# Reading a nanobody interface on an Enterobacterales acetyltransferase

The target is an acetyltransferase from Enterobacterales, possibly a single domain of it: MSIIEIIKEFKLNPGLKSKLAVFFFRLATYHANSNIILYPFTLFFLLMHKIFNELIFGVEISYKAKIGNGFVIWHAYSVVISSRCSIGKNFHIRQCCTCGANRSLGAGVVRIGDNVSMGANSCILGDDIAIGNNVKLGAGVILMKDVPDDSIIIGHKPIIKNANGDIIS

The starting binder is a nanobody (VHH) of 117 residues: QVQLQESGGGLVQAGGSLRLSCAASGSISSFLLMGWYRQAPGKQRELVAVINNVGTGYADSVKGRFTISRDNAKNTVYLQMDSLRPEDTAVYYCNALEVLFGTLSYWGQGTQVTVSS

A model of the two together, with the target as the first chain:
Amino acid sequence: MSIIEIIKEFKLNPGLKSKLAVFFFRLATYHANSNIILYPFTLFFLLMHKIFNELIFGVEISYKAKIGNGFVIWHAYSVVISSRCSIGKNFHIRQCCTCGANRSLGAGVVRIGDNVSMGANSCILGDDIAIGNNVKLGAGVILMKDVPDDSIIIGHKPIIKNANGDIIS
Amino acid sequence: QVQLQESGGGLVQAGGSLRLSCAASGSISSFLLMGWYRQAPGKQRELVAVINNVGTGYADSVKGRFTISRDNAKNTVYLQMDSLRPEDTAVYYCNALEVLFGTLSYWGQGTQVTVSS
């Protein structure tokens, strides 16, 4: 991504923590193809990403993950995005989300289209799954299969019982 | 440094049930995600079920037969396996993901489940 696009993305993010999280991630992505002249500078960017994002904020986004422009993190805390994720433009993710395969899973790729949003505590997990464009995951949804464009995934509604055990929801 | 220990595996006839347990040496309420994986001989390790603080997820091959649950007071995650089939024969592993000073992934040693016809 160009520096101009990075600055535009920085302005899209809410609050200082999310702004820094996305900014350090984007600078760290330059290290993936660093040459001998740029290596000290891009290594510094990678170190800032690991110190602030991974160690301090609890935001572990692989610097090798492919995420399109317009990336927004709401409440930058406890976010995991693996290197096996390929994500389109305008991706929105909230706190306590996991996207991509576990570190010990196979070589599968998680493909995510444009304009996808992940609600708090939601997960996209599995090998070789495809998430379409304009998909919205509700809070707490654990998605482990392909989803077509324009889908809205909603979790189970709570069951509310009174003190006698009668359902009142 | 958290340790995970699986138990409850064994030999069972097809159609039977088993309950696997994964005891953690520390609080499980701080984990971002916990789950069960399995590996049959000659196959890759595959995701079976996952649980976080708000919901659960299952692989299609086990949906409706397996139930993942947790007991925070006992720091234990369970996998209730019903209507077992010979193809469920595998070593079952517990996994936990924690985001504290970086991302930490913990694995148990595994427990063998063998389903005979």

Residues are numbered sequentially along each chain, without an antibody numbering scheme. All structures and binding outcomes here are computational estimates, and none has been measured.

The site on the target spans helical residues (Glu54, Leu55, Arg103 to Leu105), strand residues (Glu60, Val80, Thr98, Cys123) and loops that include Cys96, Asn121, Leu125, Ile142 and Met144. The nanobody meets it with its three binding loops, CDR1, CDR2 and CDR3, and part of its framework. Each design below alters the baseline, meaning the best binder so far.

## 1. Position 59 in CDR2

Changing alanine 59 to arginine appears beneficial to predicted binding. The binder's Ala59 only grazes the target's Met144, whereas the long, positively charged arginine reaches the target's Asp127 and forms a salt bridge. The binder's Leu97 also comes to rest against the target's Val80. The new charge pair is a plausible source of the gain, and this design becomes the baseline.

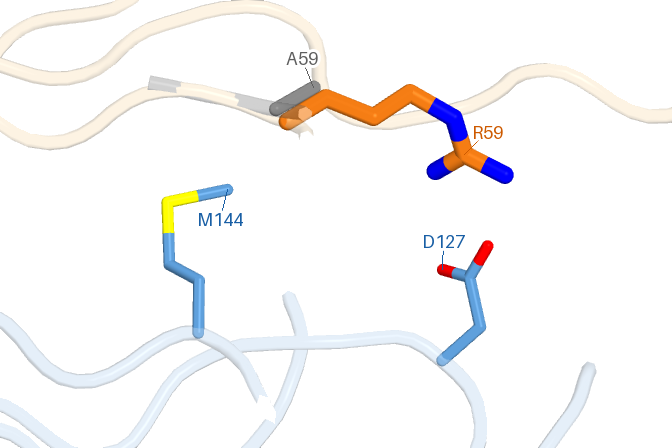
Alanine 59 to arginine near Asp127 and Met144, with the old side chain gray, the new one orange and target residues blue. In every panel, a dashed line is a polar contact in that particular model; the description keeps to bonds found in a majority of the models.

## 2. Positions 53 in CDR2 and 103 in CDR3

Together, asparagine 53 to glutamine and threonine 103 to leucine are predicted to stabilize the complex. Gln53 brushes the target's Asn121, where Asn53 has no steady contact. Thr103 hydrogen-bonds to and lies against the target's Glu60; Leu103 bonds to it through the backbone and extends its nonpolar packing to the target's Val80.

Meanwhile, the binder's Asn95 loses a hydrogen bond to the target's Asn102, and Leu97 leaves Val80. Leucine suits a greasy neighbor like valine, but neither change is tested alone, so the credit cannot be divided. Both enter the baseline.

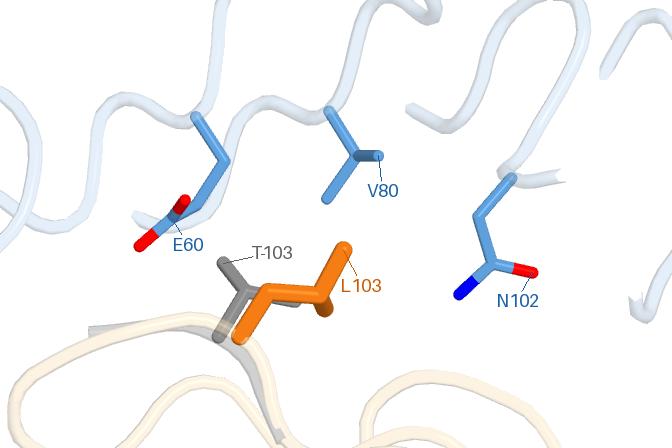
Threonine 103 to leucine beside the target's Glu60, Val80 and Asn102.

## 3. Positions 32 in CDR1 and 97 in CDR3

Leucine 32 to phenylalanine with leucine 97 to aspartate produces much looser predicted binding than the baseline. Leu32 sits against the target's Val80 and Cys96, and Leu97 against its Leu105. The variant cannot be placed reliably on the target. A bulky ring might crowd the first patch, or a charge might suit the second poorly. Both leucines stay.

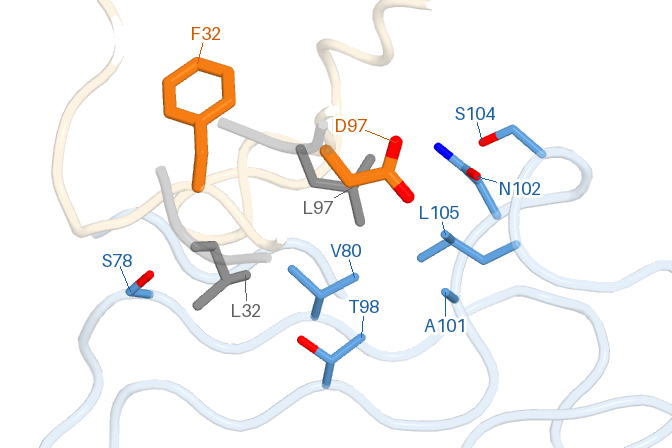
Leucine 32 to phenylalanine and leucine 97 to aspartate, laid onto the earlier pose near the target's Val80 and Leu105.

## 4. Positions 57 in CDR2 and 105 in CDR3

With glycine 57 to asparagine and serine 105 to alanine in place, the binder is predicted to fall far below the baseline. Gly57 lightly touches the target's Ile142 and Met144, while Ser105 hydrogen-bonds to its Ser104. No dependable binding arrangement emerges for the variant. Asparagine needs more room than glycine, and alanine lacks serine's hydroxyl, so either could be responsible. Neither is kept.

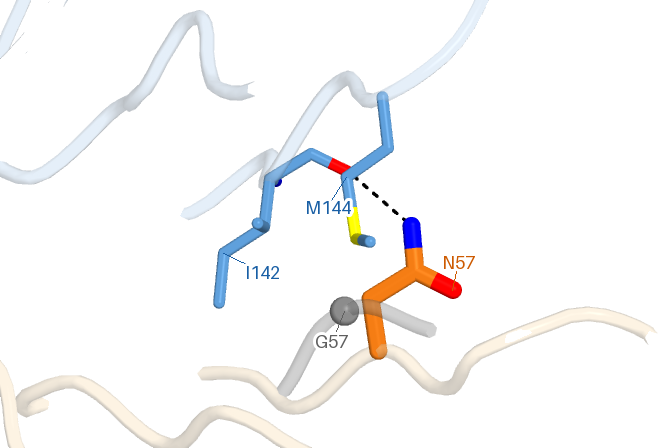
Glycine 57 to asparagine beside the target's Ile142 and Met144.

## 5. Position 58 in CDR2

Tyrosine 58 to leucine gives essentially no change in predicted binding. Both side chains just skim the target's Met144, which suggests that the aromatic ring and its hydroxyl contribute little. The binder's Lys63 also ends up near the target's like-charged Lys145, with no evident net penalty. The baseline keeps Tyr58.

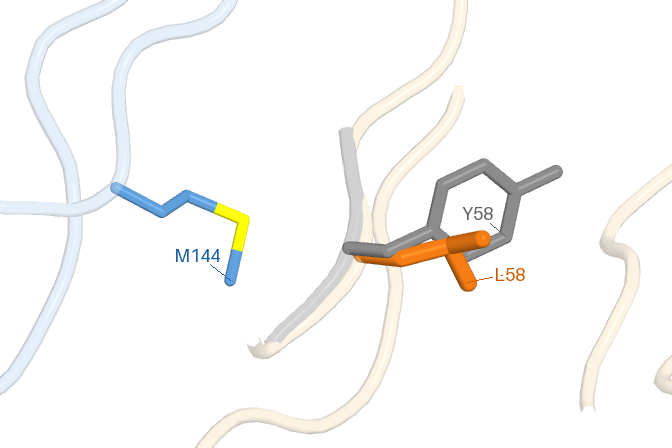
Tyrosine 58 to leucine near the target's Met144.

## 6. Position 103 in CDR3

The leucine 103 to tyrosine variant is expected to bind the target worse. Tyrosine preserves the backbone hydrogen bond to the target's Glu60 and the packing on Glu60 and Val80, and even adds a hydrogen bond to its Asn102. These contacts do not explain the decline, and an extra hydrogen bond clearly need not improve a design. Leu103 stays.

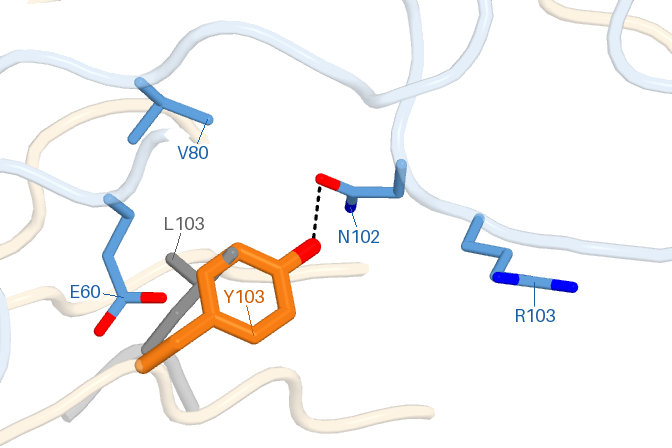
Leucine 103 to tyrosine among the target's Glu60, Val80, Asn102 and Arg103.

## 7. Position 33 in CDR1

Leucine 33 to phenylalanine appears strongly detrimental to predicted binding. Leu33 nestles against the target's Leu125, and with phenylalanine the position of the binder becomes uncertain. Both side chains are hydrophobic, so the likely problem is shape: a broad, rigid ring may not fit where a branched chain does. The change is dropped.

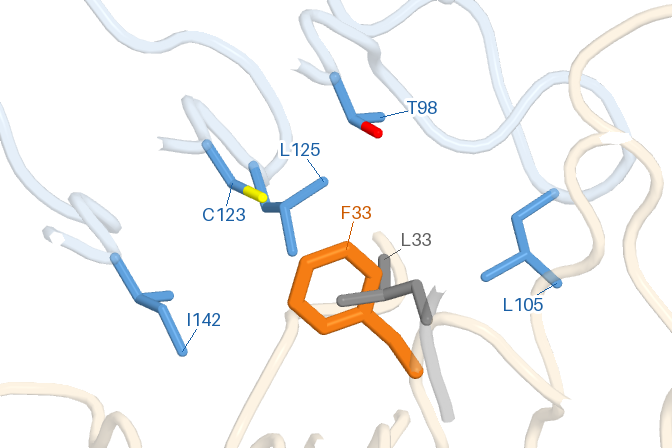
Leucine 33 to phenylalanine near the target's Cys123, Leu125 and Ile142.

## 8. Position 101 in CDR3

Phenylalanine 101 to tyrosine is predicted to destabilize the complex greatly. Phe101 makes only glancing contact with the target's Glu54 and Leu55, yet adding one hydroxyl leaves no trustworthy model of the complex. Such light contacts offer no clear explanation. The baseline retains phenylalanine.

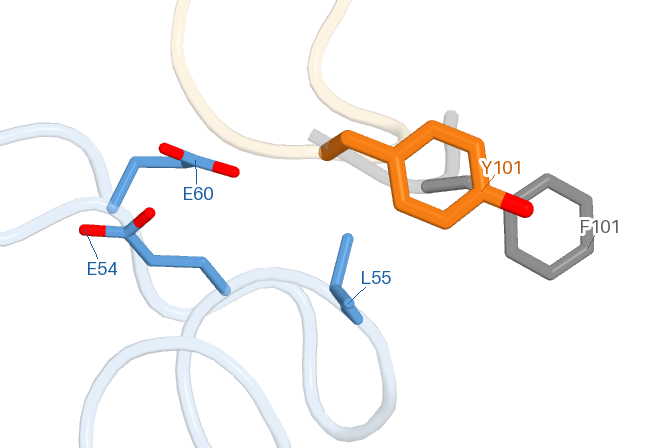
Phenylalanine 101 to tyrosine, laid onto the earlier pose near the target's Glu54, Leu55 and Glu60.

## 9. Position 105 in CDR3

Serine 105 to glycine produces far looser computed binding than the baseline. The hydrogen bond to the target's Ser104 disappears, leaving Gly105 without a steady contact, and the binder's Leu103 comes off the target's Val80. Serine's hydroxyl may help hold this loop in place, which would also fit the alanine in design 4. Glycine's flexibility could add to the loss. Ser105 remains.

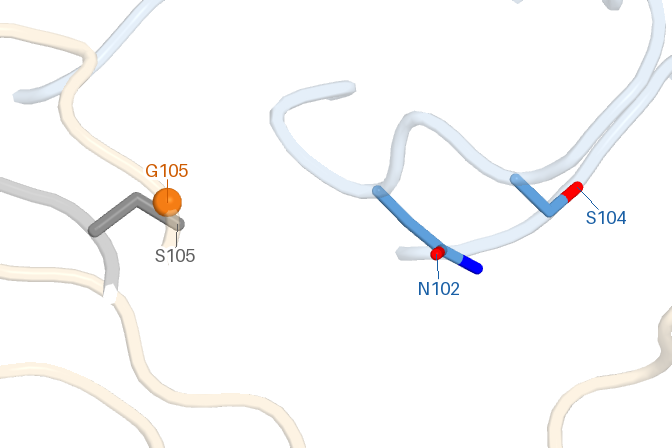
Serine 105 to glycine near the target's Asn102 and Ser104.

## 10. Position 57 in CDR2

With glycine 57 to glutamate in place, the binder underperforms the baseline by a wide predicted margin. Glycine's light touch on the target's Ile142 and Met144 gives way to a complex that cannot be modelled with confidence. Along with the asparagine in design 4, this suggests little tolerance for a larger, polar side chain beside these nonpolar residues. Gly57 stays.

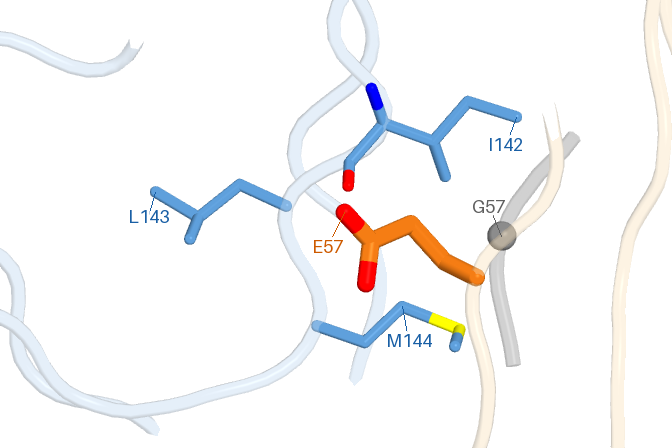
Glycine 57 to glutamate beside the target's Ile142, Leu143 and Met144.

## 11. Position 102 in CDR3

Glycine 102 to leucine makes a much worse binder in the prediction. Gly102 lies lightly against the target's Glu54, Leu55 and Glu60. Leucine brushes only the two glutamates, and the binder's Leu32 loses its packing on the target's Val80. The loop may need glycine's small size or backbone freedom to settle here. The change is not kept.

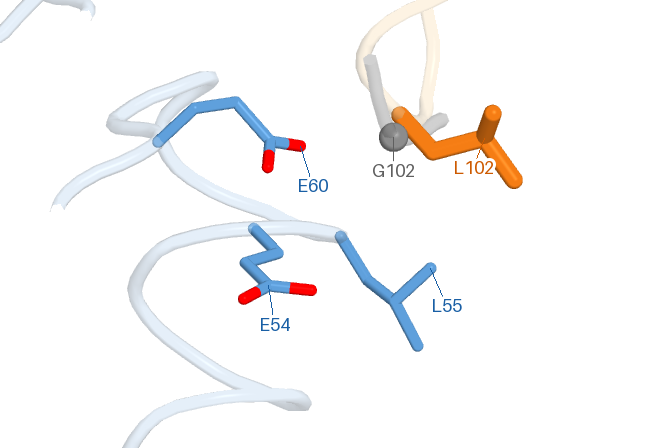
Glycine 102 to leucine near the target's Glu54, Leu55 and Glu60.

## 12. Position 55 in CDR2

The glycine 55 to glutamate variant is expected to bind far less well. Gly55 just meets the target's Gly140 and Ile142, and the variant finds no convincing placement. A charged side chain may be hard to accommodate against this uncharged surface, or the loop may need a bend that glycine makes easily. The baseline is unchanged.

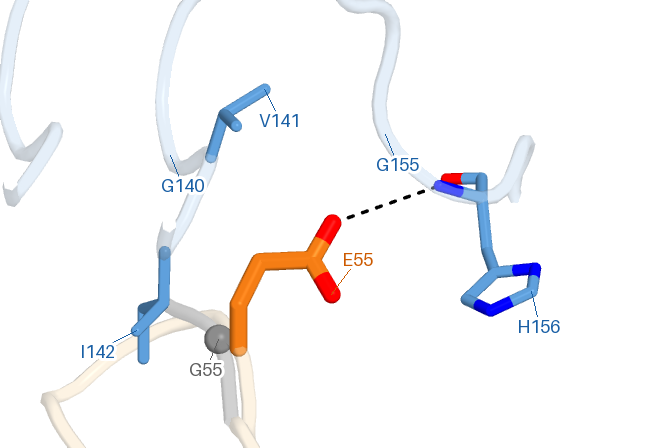
Glycine 55 to glutamate near the target's Gly140, Val141 and Ile142.

## 13. Positions 58 in CDR2 and 97 in CDR3

Tyrosine 58 to methionine with leucine 97 to valine appears very detrimental to predicted binding. In the baseline, Tyr58 skims the target's Met144 and Leu97 rests on its Leu105; the variant's contacts are too uncertain to read. Since position 58 tolerates leucine, suspicion leans toward the shorter valine failing to reach Leu105, but the pair cannot establish that. Both changes are set aside.

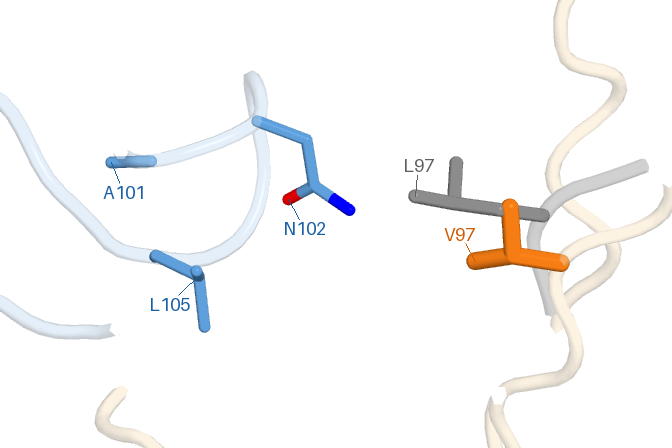
Leucine 97 to valine near the target's Ala101, Asn102 and Leu105.

## 14. Position 98 in CDR3

Glutamate 98 to glutamine is predicted to stabilize the complex. Neither residue makes a steady contact with the target, so direct contacts do not account for the gain. Glutamine keeps roughly the same shape without the negative charge, which might help a loop that approaches the target's acidic Glu54 and Glu60. Gln98 joins the baseline.

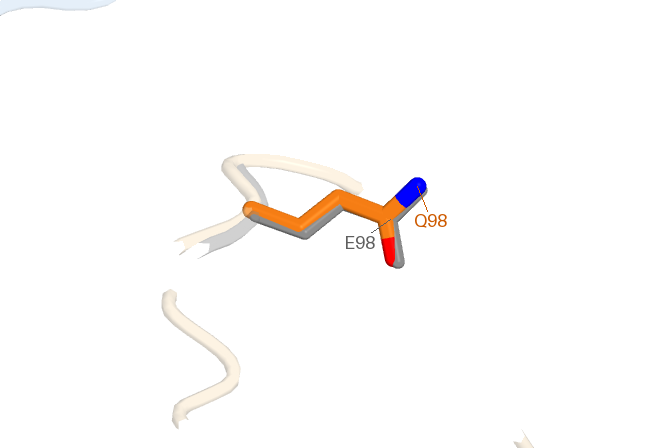
Glutamate 98 to glutamine, with no target residue close enough to be drawn.

## 15. Positions 99 and 102 in CDR3

Valine 99 to threonine with glycine 102 to aspartate produces much looser predicted binding. In this baseline, Val99 packs against the target's Gly58, Glu60 and Ser78, and Gly102 shares a backbone-to-backbone hydrogen bond with its Glu54. The variant has no reliable bound position. Threonine makes a packing residue more polar, while aspartate adds bulk and negative charge near two target glutamates. Design 11 also points to a need for glycine, though the two effects are not separated here. Neither change is kept.

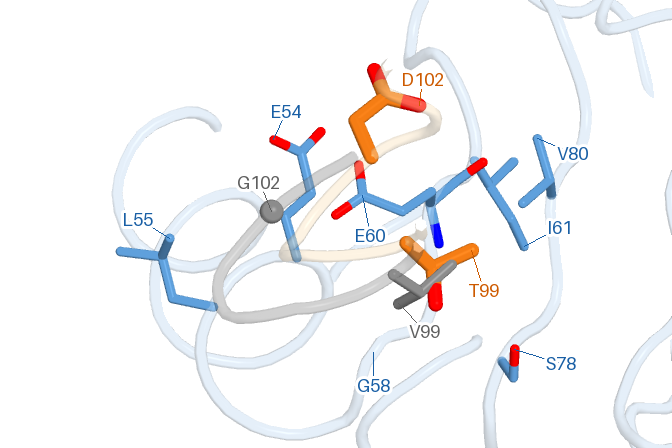
Valine 99 to threonine and glycine 102 to aspartate, laid onto the earlier pose near the target's Glu54, Gly58, Glu60 and Ser78.

## 16. Positions 32 in CDR1 and 58 in CDR2

With leucine 32 to methionine and tyrosine 58 to arginine in place, the binder is predicted to underperform the baseline. Met32 keeps leucine's packing on the target's Val80 and Cys96 and adds its Cys97. Arg58, like tyrosine, only grazes the target's Met144. These contacts do not explain the decline or identify which change causes it. Both are dropped.

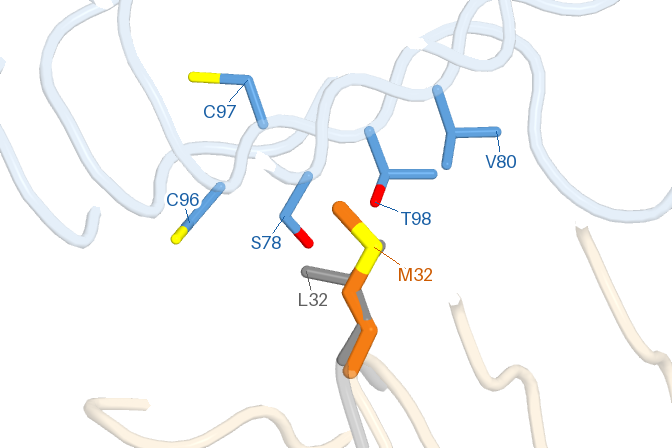
Leucine 32 to methionine near the target's Val80, Cys96 and Cys97.

## The resulting binder

The best overall is design 14, with a confidently modelled interface and far better predicted binding than the start. It carries asparagine 53 to glutamine, alanine 59 to arginine, glutamate 98 to glutamine and threonine 103 to leucine.

Its sequence is: QVQLQESGGGLVQAGGSLRLSCAASGSISSFLLMGWYRQAPGKQRELVAVINQVGTGYRDSVKGRFTISRDNAKNTVYLQMDSLRPEDTAVYYCNALQVLFGLLSYWGQGTQVTVSS

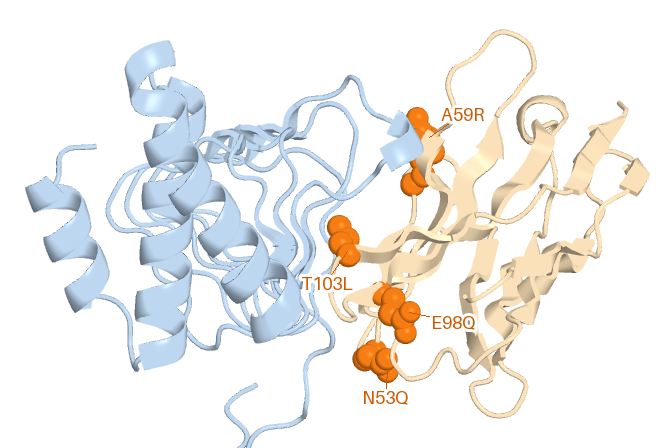
The whole final complex, with the target pale blue, the binder pale orange and side chains that differ from the start as orange spheres.

## What this target wants from a binder

The predictions favor medium-sized aliphatic side chains on two patches. The binder's Leu32 and Leu103 cover the target's Val80, with Val99 nearby against Gly58, Glu60 and Ser78. The binder's Leu33, Leu47 and Val50 gather around the target's Leu125, reaching Ile142 and Met144. The binder's Val54 adds packing on Asn121 and Gly140, and its Trp107 on Ser104.

Hydrogen bonds join the binder's Asn52 to the backbone of the target's Asn121, and the backbones of binder residues 102 and 103 to its Glu54 and Glu60. The predictions favor arginine at binder position 59, although the salt bridge seen in the final model instead links the binder's Asp60 to the target's Lys145. They also favor neutral glutamine over glutamate at 98, and keeping Phe101, Ser105 and, less certainly, Leu97.

Within the binder, the predictions argue against larger side chains at glycines 55, 57 and 102, and against phenylalanine at 33 or tyrosine at 103. Even a position that hardly touches the target can matter greatly in these models.